A binder for this site on a YhcH/YjgK/YiaL family protein from Dialister faces a problem of mixed chemistry. The surface is mostly loops, with acidic, basic and nonpolar side chains close together, and any polar group that loses its water on binding needs a new partner. The candidate is a helical minibinder of 80 residues.

Target sequence: MITGDIHHLEAYEKQLPPFISQCLRAVRDFDFASVPDGKYELLGCTMSVESPVTEPEEDRKLEGHKKFIDIQYEIRGEEEWIGVETIFDSPRVVESHEDRDLYFFASHKEKESKVYFTEGRFAVFFPEDLHRPLCQGKQGKEILRKAVMKVPVDKVR

Starting binder: SKLTIEEIKAKAREQYKLFAKGELSLEEMRKFLIELLRVFPDDNEALQALIRAYQKYDNPGYSSKEDFLKAYRAFLKANQ

Predicted structure:
Amino acid sequence: MITGDIHHLEAYEKQLPPFISQCLRAVRDFDFASVPDGKYELLGCTMSVESPVTEPEEDRKLEGHKKFIDIQYEIRGEEEWIGVETIFDSPRVVESHEDRDLYFFASHKEKESKVYFTEGRFAVFFPEDLHRPLCQGKQGKEILRKAVMKVPVDKVR
Amino acid sequence: SKLTIEEIKAKAREQYKLFAKGELSLEEMRKFLIELLRVFPDDNEALQALIRAYQKYDNPGYSSKEDFLKAYRAFLKANQ
Repeated sequence: MITGDIHHLEAYEKQLPPFISQCLRAVRDFDFASVPDGKYELLGCTMSVESPVTEPEEDRKLEGHKKFIDIQYEIRGEEEWIGVETIFDSPRVVESHEDRDLYFFASHKEKESKVYFTEGRFAVFFPEDLHRPLCQGKQGKEILRKAVMKVPVDKVR
Repeated sequence: SKLTIEEIKAKAREQYKLFAKGELSLEEMRKFLIELLRVFPDDNEALQALIRAYQKYDNPGYSSKEDFLKAYRAFLKANQ
């Protein structure tokens, strides 16, 4: 997992796979303010733009992907946090949706890292980075706006 | 320090009037809808519908102000 500030990508680019850096620049330069929520194509990848409501952490599921890398970008938000657990802690798979490349896991909350997202924050979740998104902060529920770009692992590895 | 549910219902009626007149910005309305989400129970169907209407309206060209205001009036009626 790599997290940072979309407005300072030059600080991260030498530490990123080249195609991931290209995707992040495309996300930075995308005019979210002039388009509705929906699905868009960016560098041959699907980018979903959504305005979800955060939830109590106990209502959020730990998820992972085998074929795609997630780039998540906080277009608007203040207190969202995402729980992150390495697949190498061997969490039990509790649901499998192979046709959607989506797997849910029983989280070991004591092994979880919290990653706080504010407006302008990005994160890159590789298949090894299991993530529990949309967790509410101390103030409670929040209406976000987020981009999630699905990058095929085959374009990077 | 959160408003009670009865206090926020009264505020919701005032916020509707201001927004309909163009005296409340969309950003100010978003912040108020966040207050509603923090006070109302998660299973309030009229609030859920109002939030969905906001999510559609907050997007350029996705829905109209009138569609949002219709959902807001339905919310006020359901939660008198």

All structures here are predicted and all binding outcomes are inferred from them, with nothing measured. Each mutant carries one mutation in the binder and is compared with the incumbent, the best design so far.

## Mutant 1: Q55->D

Q: Is Q55->D, in helix 3, predicted to give a stronger binder than the starting design, or a weaker one?

A: A weaker one. Q55 rests against target S51 and hydrogen-bonds to its backbone, whereas the mutant has no reliable bound pose. A short, charged side chain may be costly to bury here.

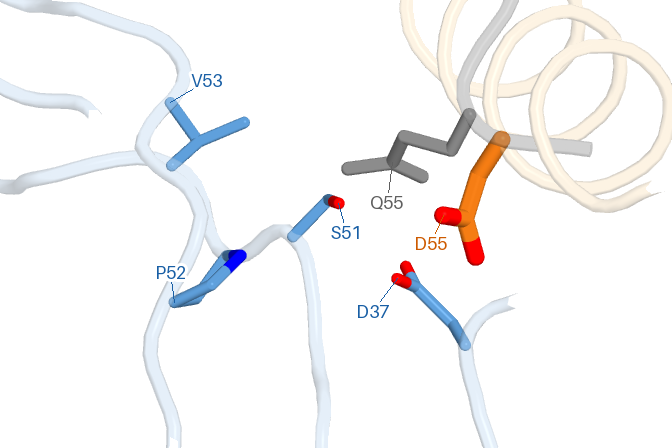
Q55->D near target D37, S51, P52 and V53, with the old side chain gray, the new one orange and target residues blue. In every panel, a dashed line is a polar contact in that particular model; only those that persist from model to model count as bonds in the text.

## Mutant 2: L37->F

Q: How should L37->F, in helix 2, rank against the incumbent in predicted binding?

A: Far below it. L37 nestles against target V53, K141 and I143, and with phenylalanine the binder cannot be placed with confidence. Both residues are hydrophobic, so the larger, rigid ring probably fits poorly.

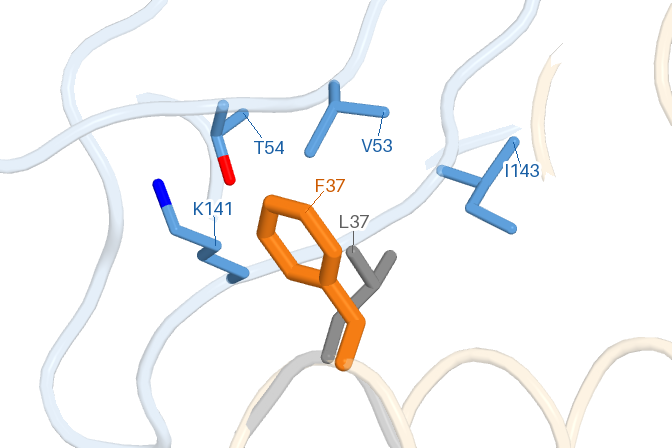
L37->F laid onto the earlier design's pose, with target V53, T54, K141 and I143.

## Mutant 3: R30->L

Q: Is predicted binding increased, decreased or unchanged by R30->L in helix 2?

A: Greatly decreased. R30 lies against target R76 despite their shared positive charge, yet removing that charge with leucine leaves no convincing complex. Arginine's reach or polar tip may be worth more than the repulsion costs.

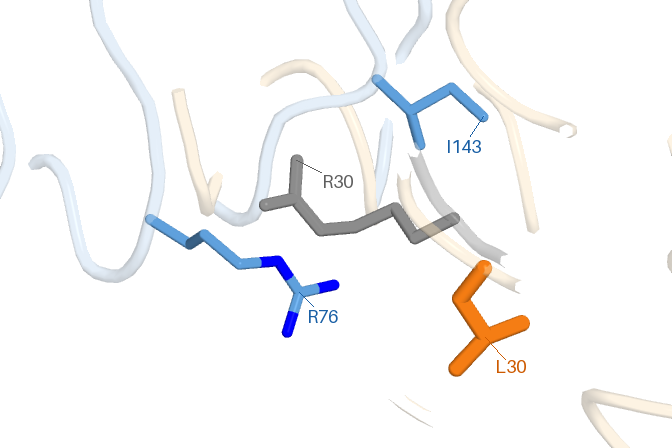
R30->L laid onto the earlier design's pose, with target R76 and I143.

## Mutant 4: I51->Y

Q: Should we expect a stronger or a weaker binder from I51->Y in helix 3?

A: A weaker one. Binder I51 only grazes target V53 and I143, and with tyrosine the binding pose becomes uncertain. A light contact need not mean there is room for an aromatic ring.

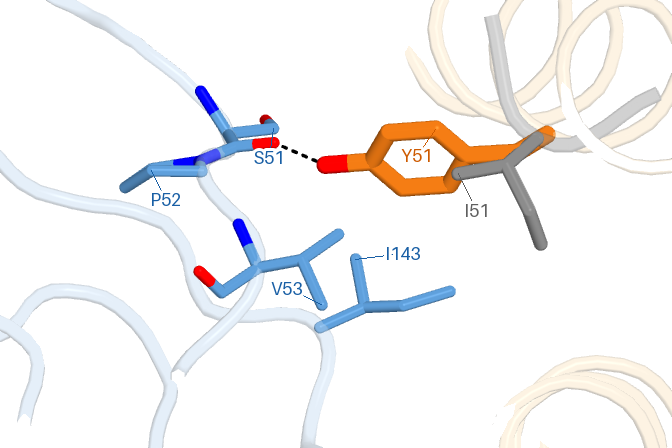
I51->Y with target S51, P52, V53 and I143.

## Mutant 5: I34->E

Q: Where does I34->E, in helix 2, rank against the incumbent in modelled binding?

A: Far above it, and this mutant becomes the incumbent. Glutamate keeps isoleucine's contacts with target E142 and I143 and adds a hydrogen bond to the I143 backbone. Elsewhere, binder K31 gains a salt bridge to target E78, while binder R30 and R38 settle against target I143 and K141, respectively. The new bond plausibly seats the helix better, outweighing repulsion from target E142.

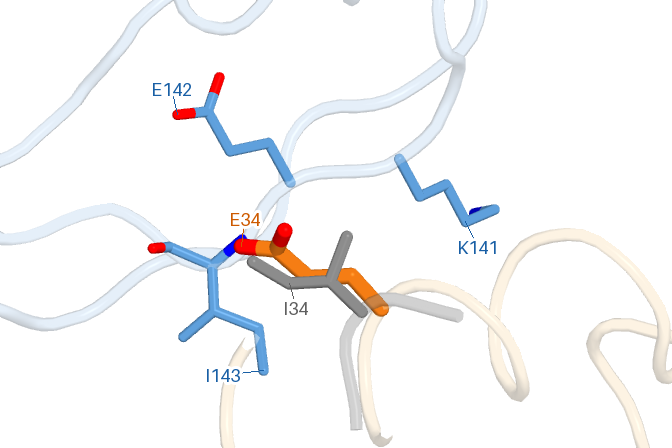
I34->E with target K141, E142 and I143.

## Mutant 6: D42->L

Q: Classify predicted binding after the loop mutation D42->L as increased, decreased or unchanged.

A: Sharply decreased. D42 forms a salt bridge with target K141, though it sits near the negative target D59. Leucine escapes that repulsion and touches the lysine but cannot pair with its charge, which appears to matter more.

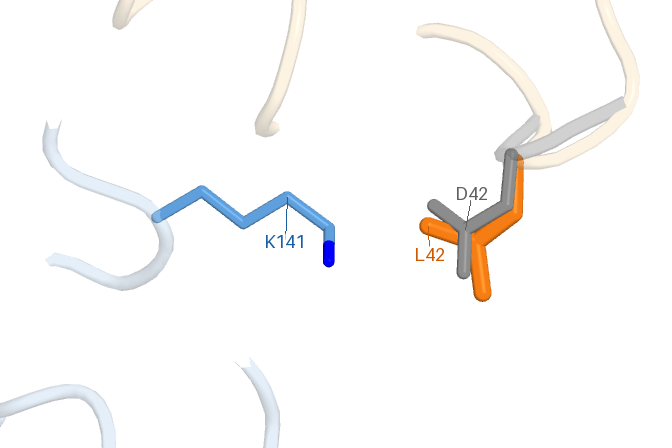
D42->L with target K141.

## Mutant 7: K31->L

Q: Which better describes K31->L, in helix 2: a stronger predicted binder than the incumbent, or a weaker one?

A: A weaker one. The salt bridge from K31 to target E78 disappears, and leucine finds no lasting contact in exchange. This suggests that the charge pair contributes.

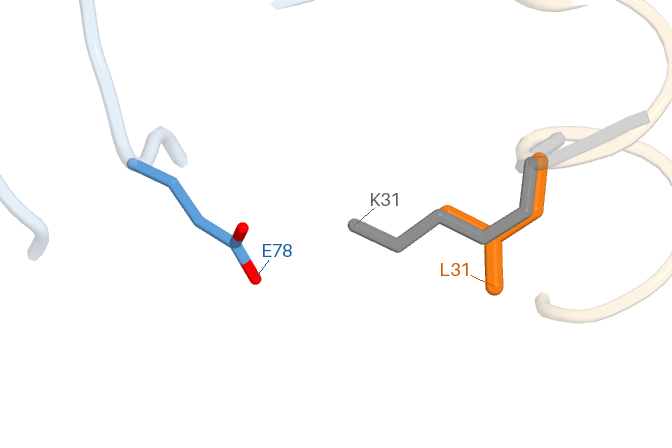
K31->L with target E78.

## Mutant 8: D42->E

Q: How should the loop mutant D42->E rank against the incumbent in computed binding?

A: Far below it. Glutamate keeps the salt bridge to target K141, leans on that lysine and remains near target D59. Binder N59 even gains a hydrogen bond to target D37. These contacts do not explain the loss, although aspartate's shorter length may suit the loop.

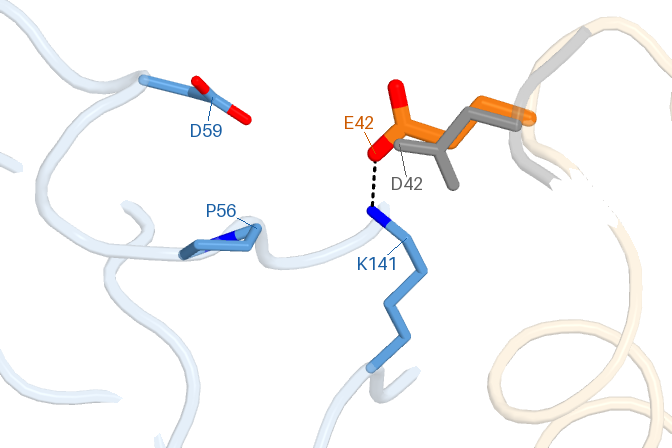
D42->E with target P56, D59 and K141.

## Mutant 9: Q55->Y

Q: Does Q55->Y, in helix 3, leave predicted binding increased, decreased or unchanged?

A: Greatly decreased. Tyrosine touches target D37 and S51 but gives up glutamine's hydrogen bond to the S51 backbone. Binder Y54 also loses target I143, and binder P60 loses target S34, as though the bulky ring pushes neighboring contacts apart.

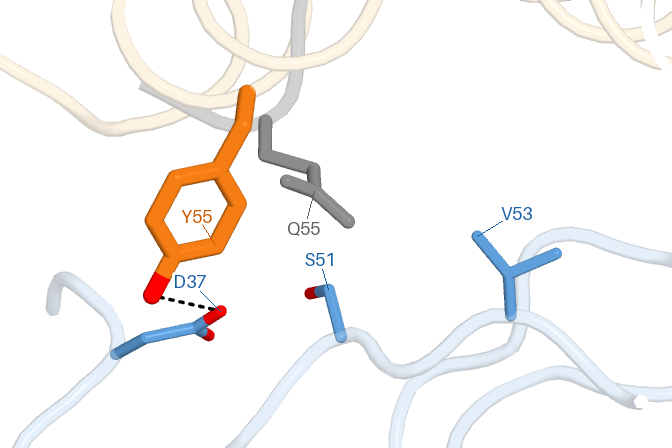
Q55->Y with target D37, S51 and V53.

## Mutant 10: I8->V

Q: Is I8->V, in helix 1, modelled as a stronger or a weaker binder than the incumbent?

A: A weaker one. Neither residue makes steady contact with the target, so the interface offers no explanation. Losing a carbon might loosen the binder's own packing.

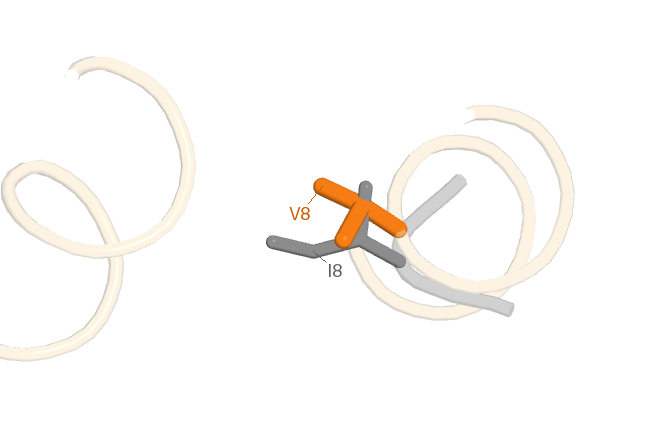
I8->V, with no target residue close enough to be drawn.

## Mutant 11: Y62->W

Q: Where should the loop mutant Y62->W stand against the incumbent in predicted binding?

A: Far below it. Both rings lie against target P36, so the contacts leave the drop unexplained. The larger indole may be hard for this loop to accommodate.

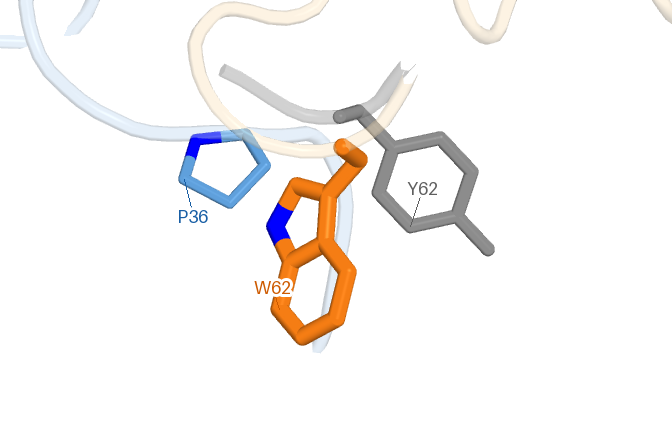
Y62->W with target P36.

## Mutant 12: R30->M

Q: Classify computed binding after R30->M, in helix 2, as increased, decreased or unchanged.

A: Greatly decreased. Methionine preserves contact with target R76 and I143 and removes the pairing of like charges. Packing alone therefore seems insufficient, and arginine's charged tip may supply something these contacts do not reveal.

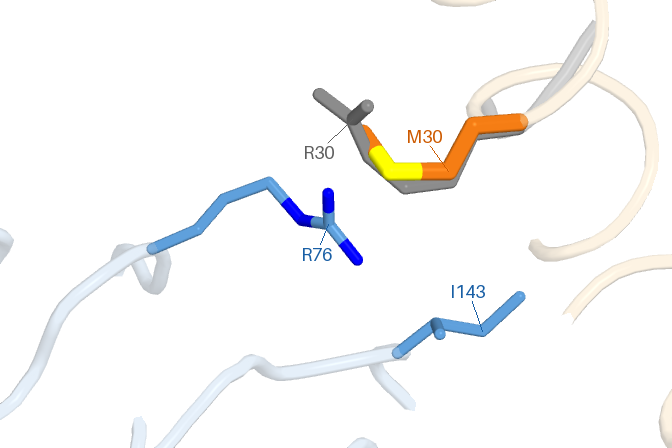
R30->M with target R76 and I143.

## Mutant 13: Q55->V

Q: Is Q55->V, in helix 3, expected to make a stronger binder or a weaker one?

A: A stronger one, and V55 joins E34 in the incumbent. Valine trades the hydrogen bond to the backbone of target S51 for packing against that residue, and binder I51 now meets target I143. A compact, uncharged side chain seems to let helix 3 fit more closely.

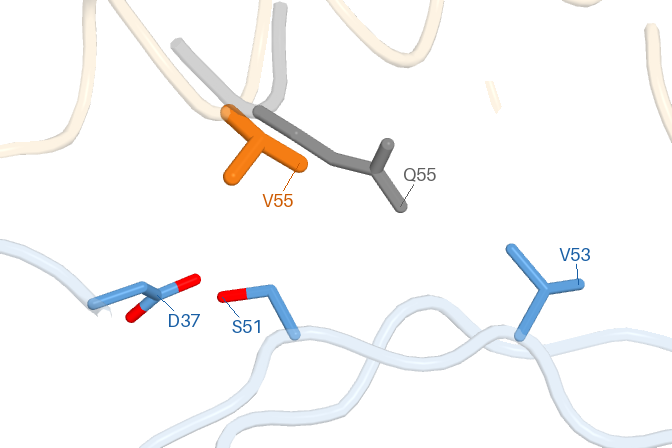
Q55->V with target D37, S51 and V53.

## Mutant 14: Y62->E

Q: How does the loop mutant Y62->E rank against the incumbent in modelled binding?

A: Above it, so E62 is carried forward. Glutamate touches target P36 as tyrosine does, and no new contact accounts for the gain. Better solvation or longer-range electrostatics could contribute.

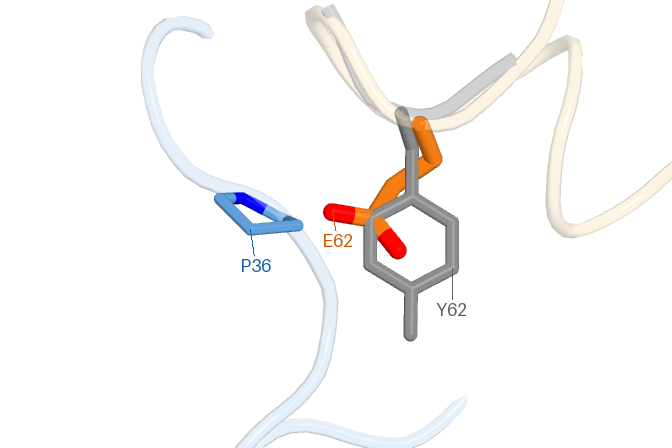
Y62->E with target P36.

## Mutant 15: D42->W

Q: Is expected binding increased, decreased or unchanged by the loop mutation D42->W?

A: Steeply decreased. Tryptophan lies against target V53 and K141 and avoids the like charge of target D59, but the salt bridge to the lysine is gone. As with leucine, nonpolar contact seems a poor substitute for aspartate's charge pair.

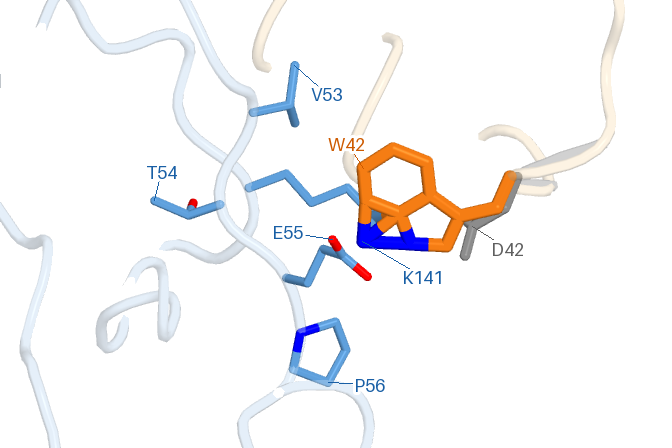
D42->W with target V53, T54, E55, P56 and K141.

## Mutant 16: E62->F

Q: Which better describes the loop mutant E62->F: a stronger predicted binder or a weaker one?

A: A weaker one. Contact with target P36 persists, so again the contacts do not separate the designs. Aromatic rings often stack well on proline, but glutamate outranks both tyrosine and phenylalanine here, suggesting a preference for a flexible, charged residue.

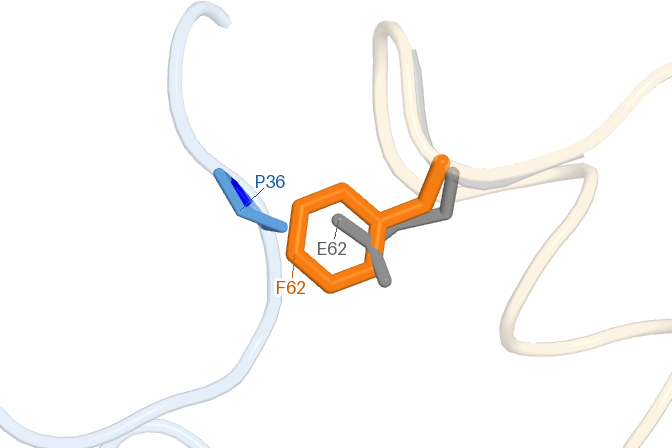
E62->F with target P36.

## Mutant 17: P60->E

Q: Where does the loop mutant P60->E rank against the incumbent in computed binding?

A: Below it. Proline sits against target S34 and V35, while glutamate holds no steady contact. Binder N59 gains a hydrogen bond to target D37, but binder I51 and E62 part from target I143 and P36, respectively. Proline's ring probably both supplies contact and shapes the loop.

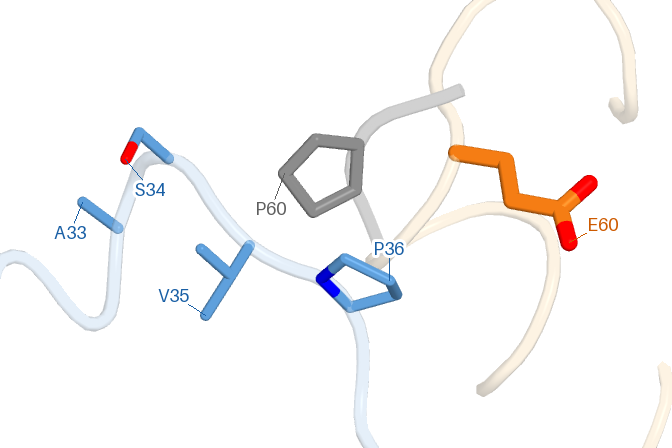
P60->E with target A33, S34, V35 and P36.

## Mutant 18: R30->W

Q: Classify predicted binding after R30->W, in helix 2, as increased, decreased or unchanged.

A: Greatly decreased. Tryptophan still touches target R76 and I143 and adds a hydrogen bond to the I143 backbone. However, binder Y54 loses target I143, and binder N59 no longer packs against target D37. Bulk may shift the interface, though all three replacements of R30 also share the loss of its charge.

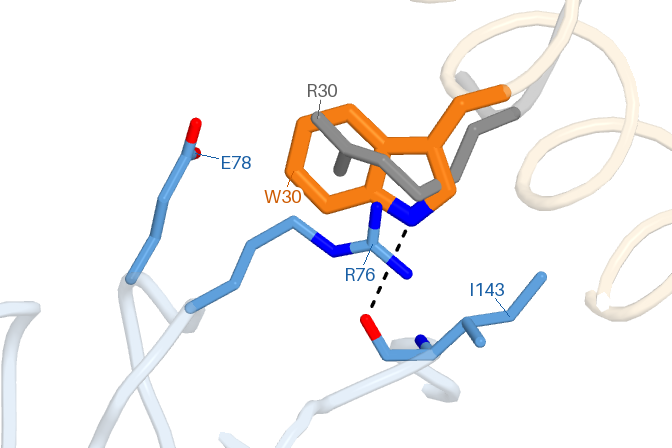
R30->W with target R76, E78 and I143.

## Mutant 19: V55->R

Q: Is V55->R, in helix 3, predicted to bind more strongly or more weakly than the incumbent?

A: More weakly. Arginine stays against target S51 and restores a hydrogen bond to its backbone, but binder I51 loses target I143. The close fit that valine allows appears more valuable than that bond.

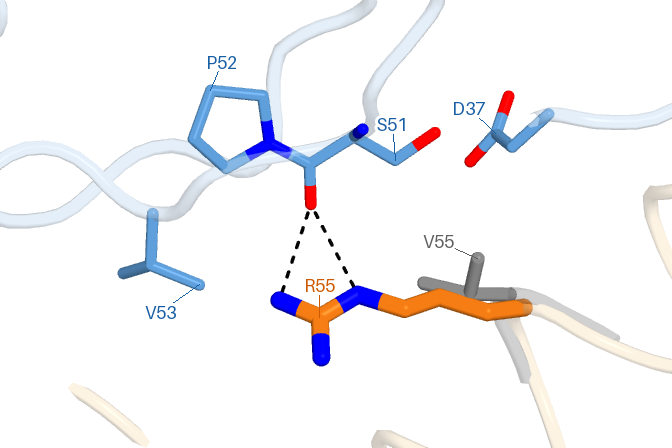
V55->R with target D37, S51, P52 and V53.

## What this target wants

The best design carries I34->E, Q55->V and Y62->E. It ranks far above the start in predicted binding, and its interface is modelled with confidence.

Final binder: SKLTIEEIKAKAREQYKLFAKGELSLEEMRKFLEELLRVFPDDNEALQALIRAYVKYDNPGESSKEDFLKAYRAFLKANQ

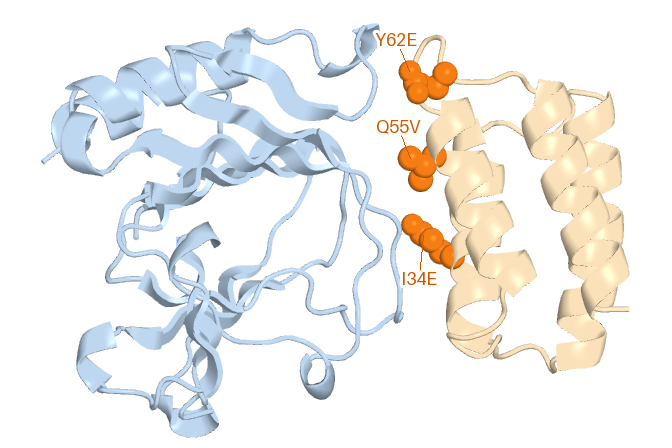
The final complex, with the target pale blue, the binder pale orange and the side chains that differ from the start as orange spheres.

The predictions favor an interface built around target K141 to I143. On binder helix 2, they favor glutamate at 34 to hydrogen-bond to the backbone of target I143, leucine at 37 against target V53, K141 and I143, lysine at 31 to pair with target E78, and arginine at 30 beside target R76. In the following loop, binder position 42 does best with aspartate facing target K141, and even glutamate is a poor replacement.

Further along the binder, they favor compact valine at 55 against target S51, isoleucine at 51 against target I143, proline at 60 against target S34 and V35, and glutamate at 62 beside target P36. Binder I8 is best kept despite lying outside the interface. Binder R38 bonds to the backbone of target Q139 and K141, binder D58 pairs with target R76, and binder Y54 and N59 add packing, but no mutant tests these four.

The predictions argue against aromatic replacements at binder positions 30, 37, 42, 51, 55 and 62, and against aspartate or arginine at 55. They also discourage removing a charge merely because a like charge is near, or accepting a new hydrogen bond at the expense of packing elsewhere.